Minibinder design against dCMP deaminase

Target sequence: MQEKNTKRENYLSWDEYFMSVAFLSAMRSKDPNTQVGACIVNTDNRIVGIGYNGLPTGCEDDQFPWARHGDPLDTKYPFVCHAEMNAILNRNTGDLRHSRIYVALFPCNECSKLIIQSGIKEVVYYGDKYHDDWKKIA

Starting binder: SNTFYLREGGGEVRGSARPRHFDATRLLRKIAIRMAELRERIRRLQGASDEVERQFAIAQLRVLEALEESFYRL

Predicted starting complex, target first:
């Protein structure tokens, strides 16, 4: 192998890196249907919060449902916490003002409220599932 | 600028977050290039003294394959 003497060309940009971290965080999700992650970064490009969608702390996977359809209490929707919420609540700093969040999917209305109220100023998203309603409110 | 407002009505709410779409085209190309480099390295590392380096390259390739799939699946 020939030794290289110049800067590597194909290194990740910050956006590429942090979005990749969000997608890797999603791989921790036990949700069989939808795995999403989130990554919060401060103005110094340091990660200050990471989350993935999952059941609340103390809820065992075997005891709670993951189904999307059926009787309401037999589905995941009353119980699942979104990646954005978990990233914000599990932050390793008391201050998220001026930070940015990388998310796999455009935030729902409830997560958008949390993002805004936390002081996060930018939302970098890959996919968009609910964009029309969120944009009108925000 | 791209400023979000909570609700328009009798008063405008300030303190919003700006959305920005992430185009994964460049990232996926960089991942594919790196995976090709790792596959070539694995193919060349066949000696007994190379086994640790070979397994390290295999582990790196597995992570990139999973990451790539996650972007296409979503």
């Amino acid at each position: 192998m020939q030794e290289k003497n110049t800067k590597r060309e194909n290194y990740l940009s910050w956006d590429e890196y942090f979005m990749s971290v969000a997608f890797l965080s999603a791989m921790r999700s036990k949700d069989p249907n939808t795995q999403v992650g989130a990554c919060i970064v401060n103005t110094d490009n340091r990660i200050v919060g990471i989350g993935y969608n999952g059941l609340p702390t103390g809820c065992e996977d075997d005891q709670f449902p993951w189904a999307r359809h059926g009787d309401p209490l037999d589905t995941k929707y009353p119980f699942v916490c979104h990646a954005e919420m978990n990233a914000i609540l599990n932050r390793n700093t008391g201050d998220l003002r001026h930070s940015r969040i990388y998310v796999a999917l455009f935030p729902c209305n409830e997560c958008s409220k949390l993002i805004i109220q936390s002081g996060i100023k930018e939302v970098v998203y890959y996919g968009d599932k609910y964009h029309d309603d969120w944009k009108k409110i925000a | 600028s791209n400023t979000f407002y909570l609700r328009e009505g009798g008063g405008e709410v300030r303190g919003s977050a700006r959305p920005r779409h992430f185009d994964a085209t460049r990232l996926l190309r960089k991942i594919a290039i790196r995976m090709a480099e790792l596959r070539e390295r694995i193919r060349r590392l066949q000696g007994a003294s190379d086994e640790v380096e070979r397994q390290f390259a295999i582990a790196q390739l597995r992570v990139l394959e999973a990451l790539e799939e996650s972007f296409y699946r979503l």

The site on dCMP deaminase included the edge of a sheet (target Lys121 to Tyr125), a helix running through target Glu16, Met19 and Phe23, and another bearing target Ile116. The binder had two strands and two helices, and its second strand paired with the target's sheet edge. All structures and binding outcomes here came from computation, not measurement. Every mutation was in the binder.

The first variant had isoleucine in place of Arg14 and valine in place of Pro19, and its predicted effect was positive. Ile14 made no lasting contact, while Val19 lay against target Phe106 and Tyr125 as proline had. Valine suits a strand better than proline and may have steadied the pairing. Binder Phe4 also gained contact with target Pro107, Ser112 and Val123. Both mutations were carried forward.

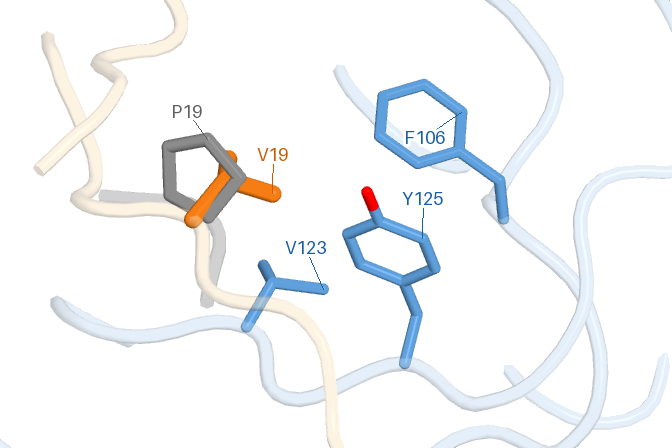
Valine in place of Pro19 near target Phe106 and Tyr125, with the old side chain gray, the new one orange and target residues blue. Dashes in these pictures mark polar contacts in a single prediction; the text goes by what most predictions agree on, which may be fewer bonds.

Leucine in place of Phe4, glutamate in place of both Arg26 and Gln60, and methionine in place of Leu74 were together predicted to be beneficial. Leu4 kept only target Phe106 from phenylalanine's partners, and Met74 took over leucine's place among target Phe23, Ala104, Leu105 and Tyr126. Glu26 only grazed the target and Glu60 had no steady contact, so the interface offered no clear explanation. This became the best design so far, with all four mutations kept.

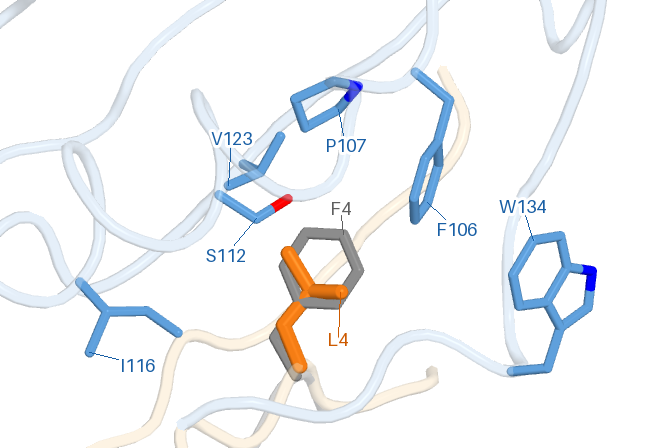
Leucine in place of Phe4, with target Phe106, Pro107, Ser112 and Val123.

With valine in place of Ala17, isoleucine in place of Phe22, aspartate in place of Leu67 and tyrosine in place of Phe71, the predicted effect was strongly negative. Ile22 lost target Glu16, and Asp67 gave up leucine's packing against target Ser20 and Leu24. A charge on that largely nonpolar face may have outweighed Val17's wider contacts and Tyr71's new hydrogen bonding to target Ser20.

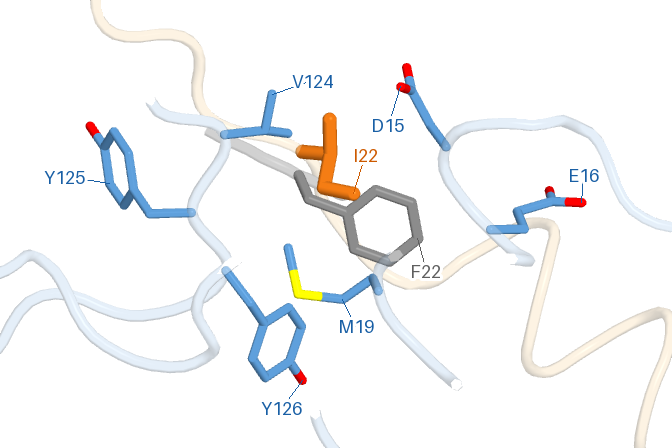
Isoleucine in place of Phe22, with target Asp15, Glu16, Met19 and Val124.

Valine in place of Gly15, leucine in place of Arg18, and phenylalanine in place of both Ala66 and Ser70 were predicted to be strongly deleterious. Val15 reached target Ile116, Phe70 met target Phe23, Ala26 and Met27, and Leu18 kept its backbone hydrogen bonds. Binder Leu67, however, lost target Leu24. The added bulk may have disturbed the fit between the helices.

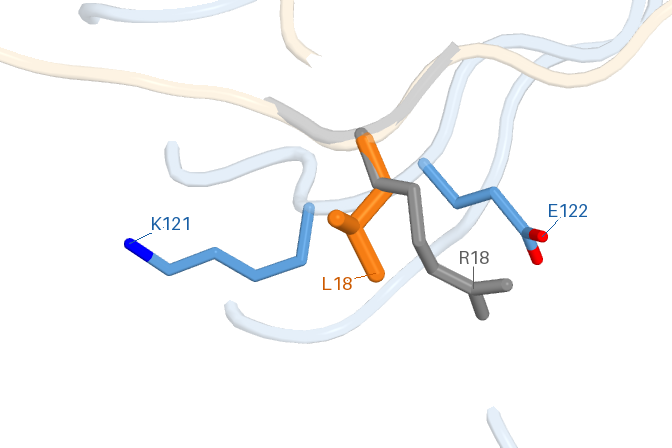
Leucine in place of Arg18, beside target Lys121 and Glu122.

The next variant put methionine in place of Leu4, asparagine in place of Leu6, alanine in place of Ser16 and leucine in place of Phe71, with a negative predicted effect. Polar Asn6 abandoned leucine's contacts with target Lys113, Ile116 and Gln117, while Met4 moved from target Phe106 onto that helix. Leu71 lost target Met19. Either the shifted first strand or the smaller residue at 71 could have contributed.

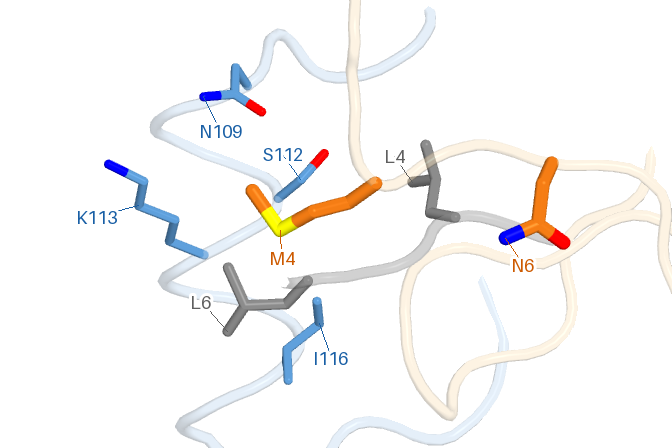
Methionine in place of Leu4 and asparagine in place of Leu6 near target Ser112, Lys113 and Ile116, with the old binder laid onto the new pose.

A strongly negative effect was predicted for tyrosine in place of Leu6, proline in place of Arg18, arginine in place of Ser49 and leucine in place of Met74. Tyr6 stayed on the target helix, Leu74 kept methionine's partners, and Arg49 made no steady contact. Pro18 lost the backbone hydrogen bond to target Lys121. Proline has no amide hydrogen to donate, so weaker strand pairing was a plausible cause.

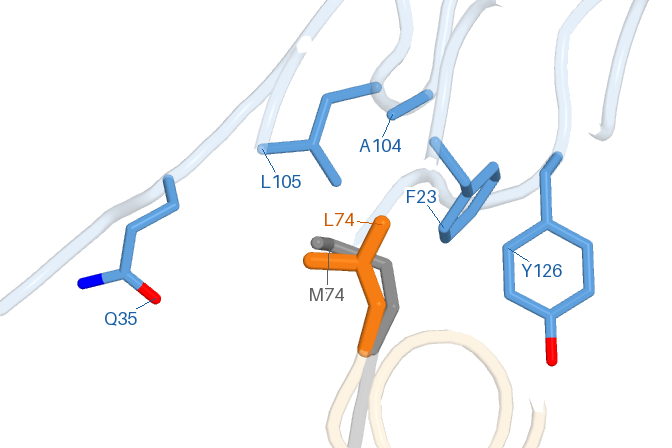
Leucine in place of Met74, among target Phe23, Ala104, Leu105 and Tyr126.

Serine in place of Ala48, with leucine in place of Phe71, was predicted to be neutral. Position 48 lay outside the interface. Leu71 lost target Met19 but held target Phe23 and Tyr126, suggesting that a smaller hydrophobic side chain could serve here. The best design so far was unchanged.

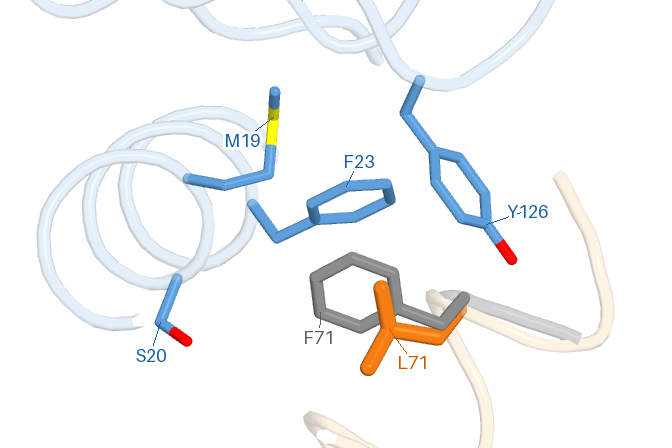
Leucine in place of Phe71, with target Met19, Phe23 and Tyr126.

For serine in place of Ala24, glutamine in place of Glu26, isoleucine in place of Ala66 and histidine in place of Phe71, the predicted effect was negative. The first three kept their partners. His71 no longer packed against target Met19 or Tyr126, although its backbone still bonded to the latter. Its polar ring may have suited this hydrophobic patch poorly.

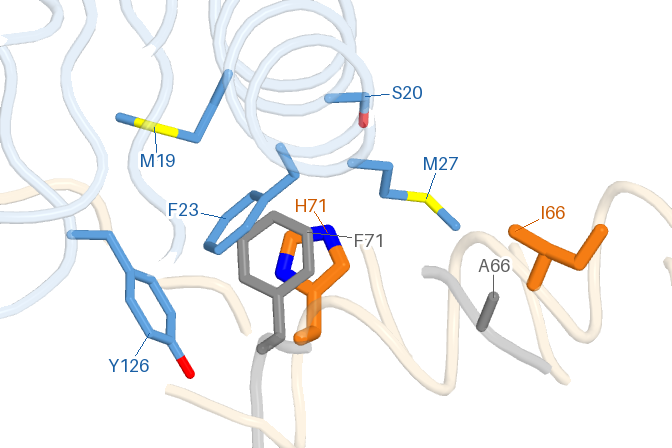
Histidine in place of Phe71 and isoleucine in place of Ala66, with target Met19, Phe23, Met27 and Tyr126.

Leucine in place of both Glu12 and Phe71 was predicted to be deleterious. The loop residue Leu12 newly touched target Phe106, while binder Leu6 lost target Ile116 and Gln117. Since Leu71 had been tolerated with Ser48, the loop mutation was the likelier cause, perhaps by displacing the first strand.

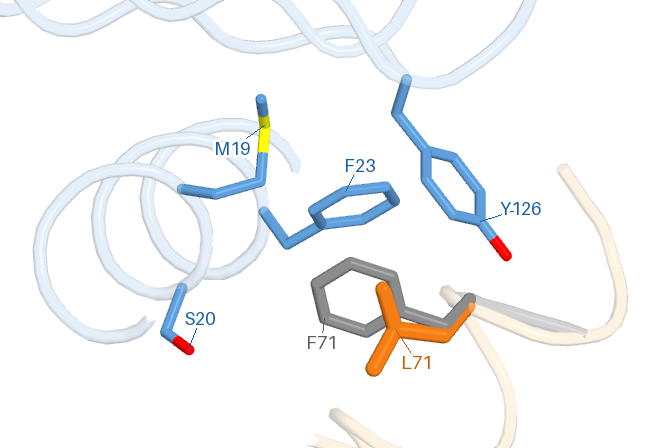
Leucine in place of Phe71, near target Met19, Ser20, Phe23 and Tyr126.

Phenylalanine in place of Leu6 and histidine in place of Phe71 had a negative predicted effect. Phe6 kept all of leucine's partners, whereas His71 lost target Met19 and binder Leu67 lost target Leu24. The tolerated Leu71 variant had shown the same losses, so histidine's polarity or the bulk of Phe6 seemed a better explanation.

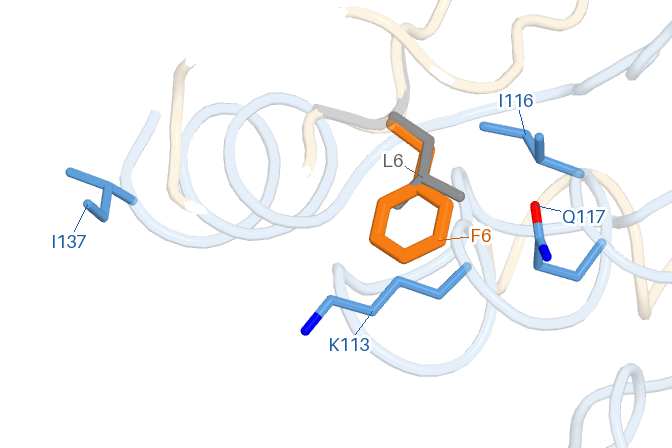
Phenylalanine in place of Leu6, against target Lys113, Ile116 and Gln117.

A variant with tryptophan in place of Ala24 and phenylalanine in place of Met74 was predicted to be deleterious. Both residues retained their partners, including target Tyr126. Two large rings may have crowded that tyrosine, but the contacts did not account for the result.

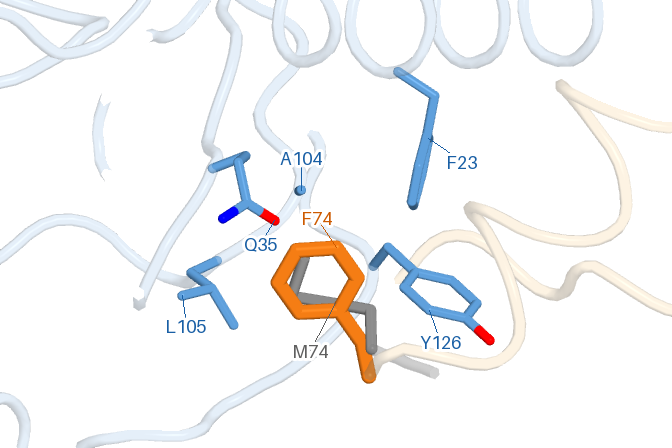
Phenylalanine in place of Met74, among target Phe23, Ala104, Leu105 and Tyr126.

The predicted effect was strongly negative for glutamate in place of both Leu4 and Tyr5, lysine in place of Arg18 and histidine in place of Phe71. Neither glutamate held on to the target, Leu4's contact with target Phe106 disappeared, and binder Leu6 lost target Ile116 and Gln117. His71 again lost target Met19. A new salt bridge from Lys18 to target Glu122 apparently could not offset the lost nonpolar packing.

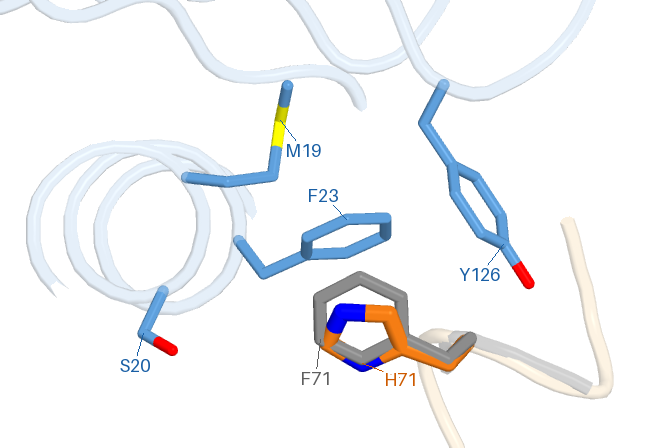
Histidine in place of Phe71, with target Met19, Phe23 and Tyr126.

Lysine in place of Leu6, alanine in place of Arg18, isoleucine in place of Glu26 and valine in place of Lys30 were predicted to be strongly deleterious. Val30 could make neither lysine's salt bridge to target Glu16 nor its hydrogen bond to the backbone of target Tyr11. Lys6 lost target Lys113, possibly through charge repulsion. Either loss could have mattered.

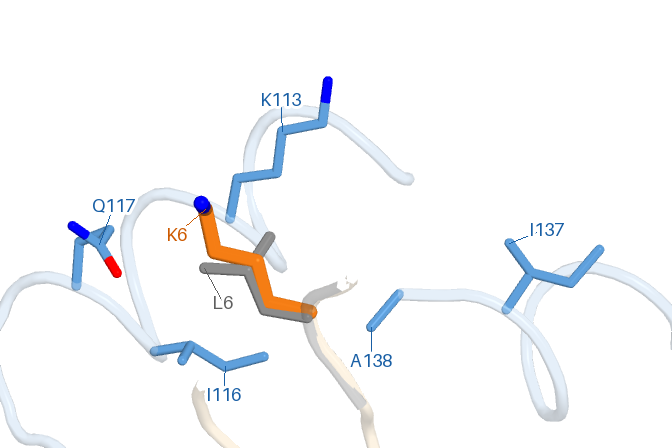
Lysine in place of Leu6, near target Lys113, Ile116 and Gln117.

Proline in place of Gly15, tyrosine in place of Ala17, methionine in place of Ala24 and arginine in place of Glu26 gave a strongly negative predicted effect. Tyr17 added target Ile116 and Val123, and Met24 added target Phe23, but binder Leu4, Leu6 and Phe71 each lost a partner. Proline and a bulky ring may have distorted the second strand.

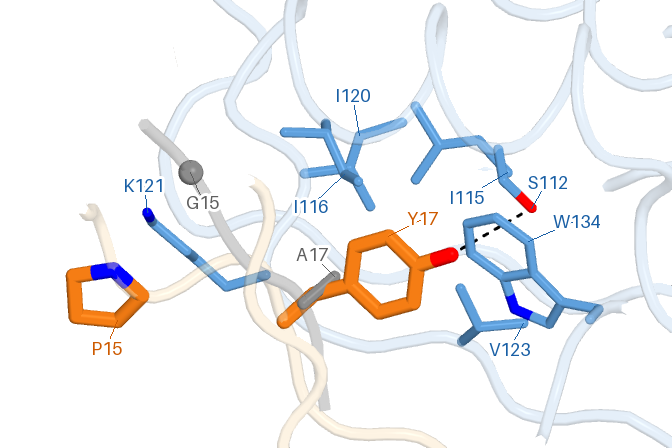
Tyrosine in place of Ala17 and proline in place of Gly15, near target Ile116, Lys121 and Val123.

Phenylalanine in place of Leu4, tyrosine in place of both Leu6 and Val13, and leucine in place of Met74 were predicted to be neutral. Neither tyrosine made steady contact, and Leu74 kept methionine's partners. Phe4 moved onto target Asn109, Ser112, Lys113 and Ile116, and binder Asn2 and Thr3 formed new hydrogen bonds, perhaps compensating for Leu6. The variant was not adopted.

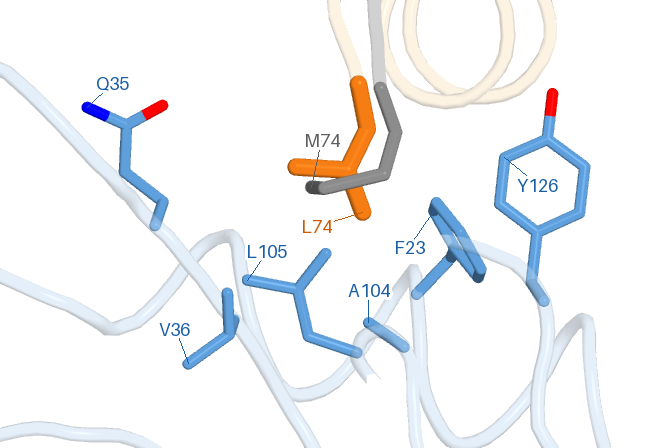
Leucine in place of Met74, with target Phe23, Ala104, Leu105 and Tyr126.

With proline in place of Glu12 and alanine in place of Arg18, the predicted effect was negative. Pro12 gained target Phe106, and Ala18 preserved the backbone bonds to target Lys121 and Val123, leaving no lost contact to explain the outcome. Alanine's weaker preference for strands or a stiffer loop might have played a part.

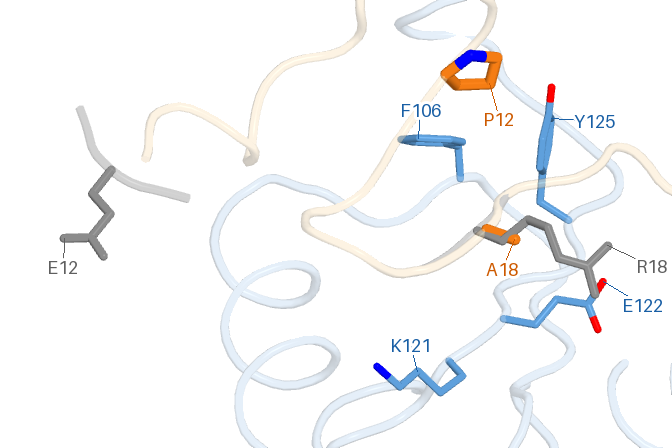
Alanine in place of Arg18 and proline in place of Glu12, with target Phe106, Lys121 and Glu122.

Arginine in place of Leu6 and proline in place of Arg18 were predicted to be deleterious. Arg6 left the target helix, binder Leu4 lost target Phe106, and Pro18 again lacked the backbone bond to target Lys121. Both strands probably held less well.

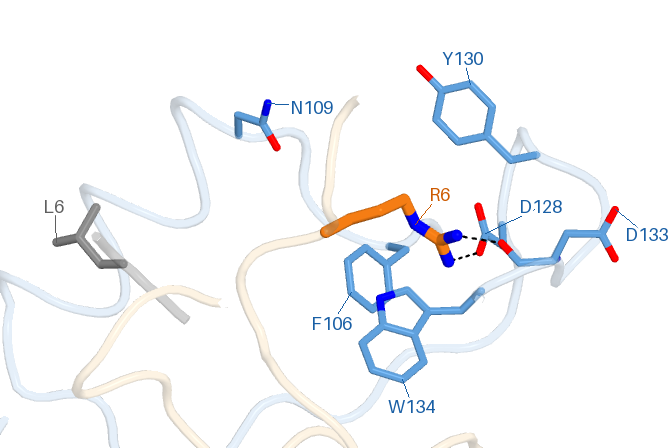
Arginine in place of Leu6, with target Phe106, Asn109 and Trp134, and the old binder laid onto the new pose.

Aspartate in place of Glu26, proline in place of Leu27, alanine in place of Leu67 and tryptophan in place of Phe71 were predicted to be strongly deleterious. Trp71 added a hydrogen bond to target Ser20, but Ala67 lost that residue and only brushed target Leu24. Pro27 still touched target Glu16, though it may have disrupted the binder's first helix.

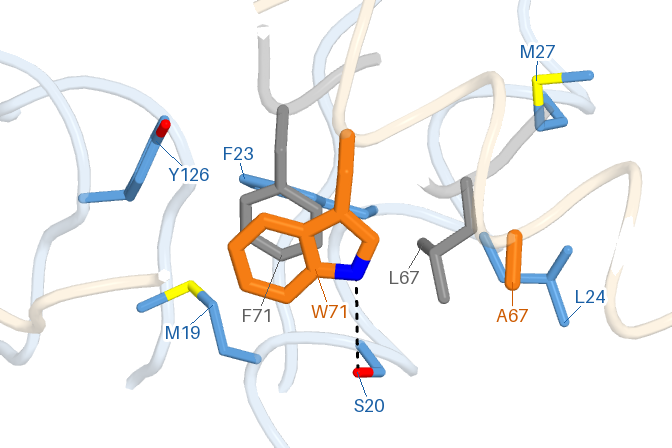
Tryptophan in place of Phe71 and alanine in place of Leu67, with target Ser20, Phe23 and Leu24.

The best design overall was the second variant, carrying Leu4, Ile14, Val19, Glu26, Glu60 and Met74. It was predicted to bind far better than the starting design, with a confidently modelled interface.

Final binder: SNTLYLREGGGEVIGSARVRHFDATELLRKIAIRMAELRERIRRLQGASDEVERQFAIAELRVLEALEESFYRM

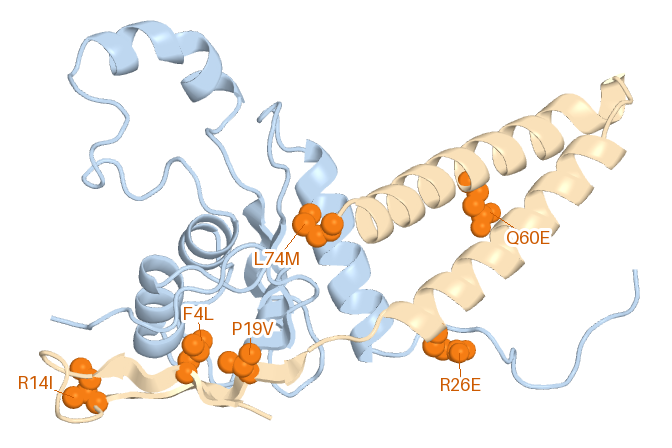
The final complex, with the target pale blue, the binder pale orange and side chains that differ from the start as orange spheres.

The predictions favored an unbroken strand at binder positions 18 to 22, paired with target Lys121, Val123 and Tyr125. Val19 packed against target Phe106, while binder Arg20 formed salt bridges to target Asp15 and Glu122, and binder Lys30 to target Glu16. Every variant replacing Arg18 fared worse, though none changed it alone. Hydrophobic binder residues carried the rest: Leu4 and Leu6 at target Phe106 and Ile116, Phe22 at target Met19, Leu67 at target Leu24, and phenylalanine or leucine at 71 with methionine or leucine at 74 around target Phe23 and Tyr126. Mutations always came in groups, but the predictions disfavored variants with proline in the paired strand or first helix, charges at 4, 6 or 67, histidine at 71, or extra bulk at 17, 24, 66 or 70.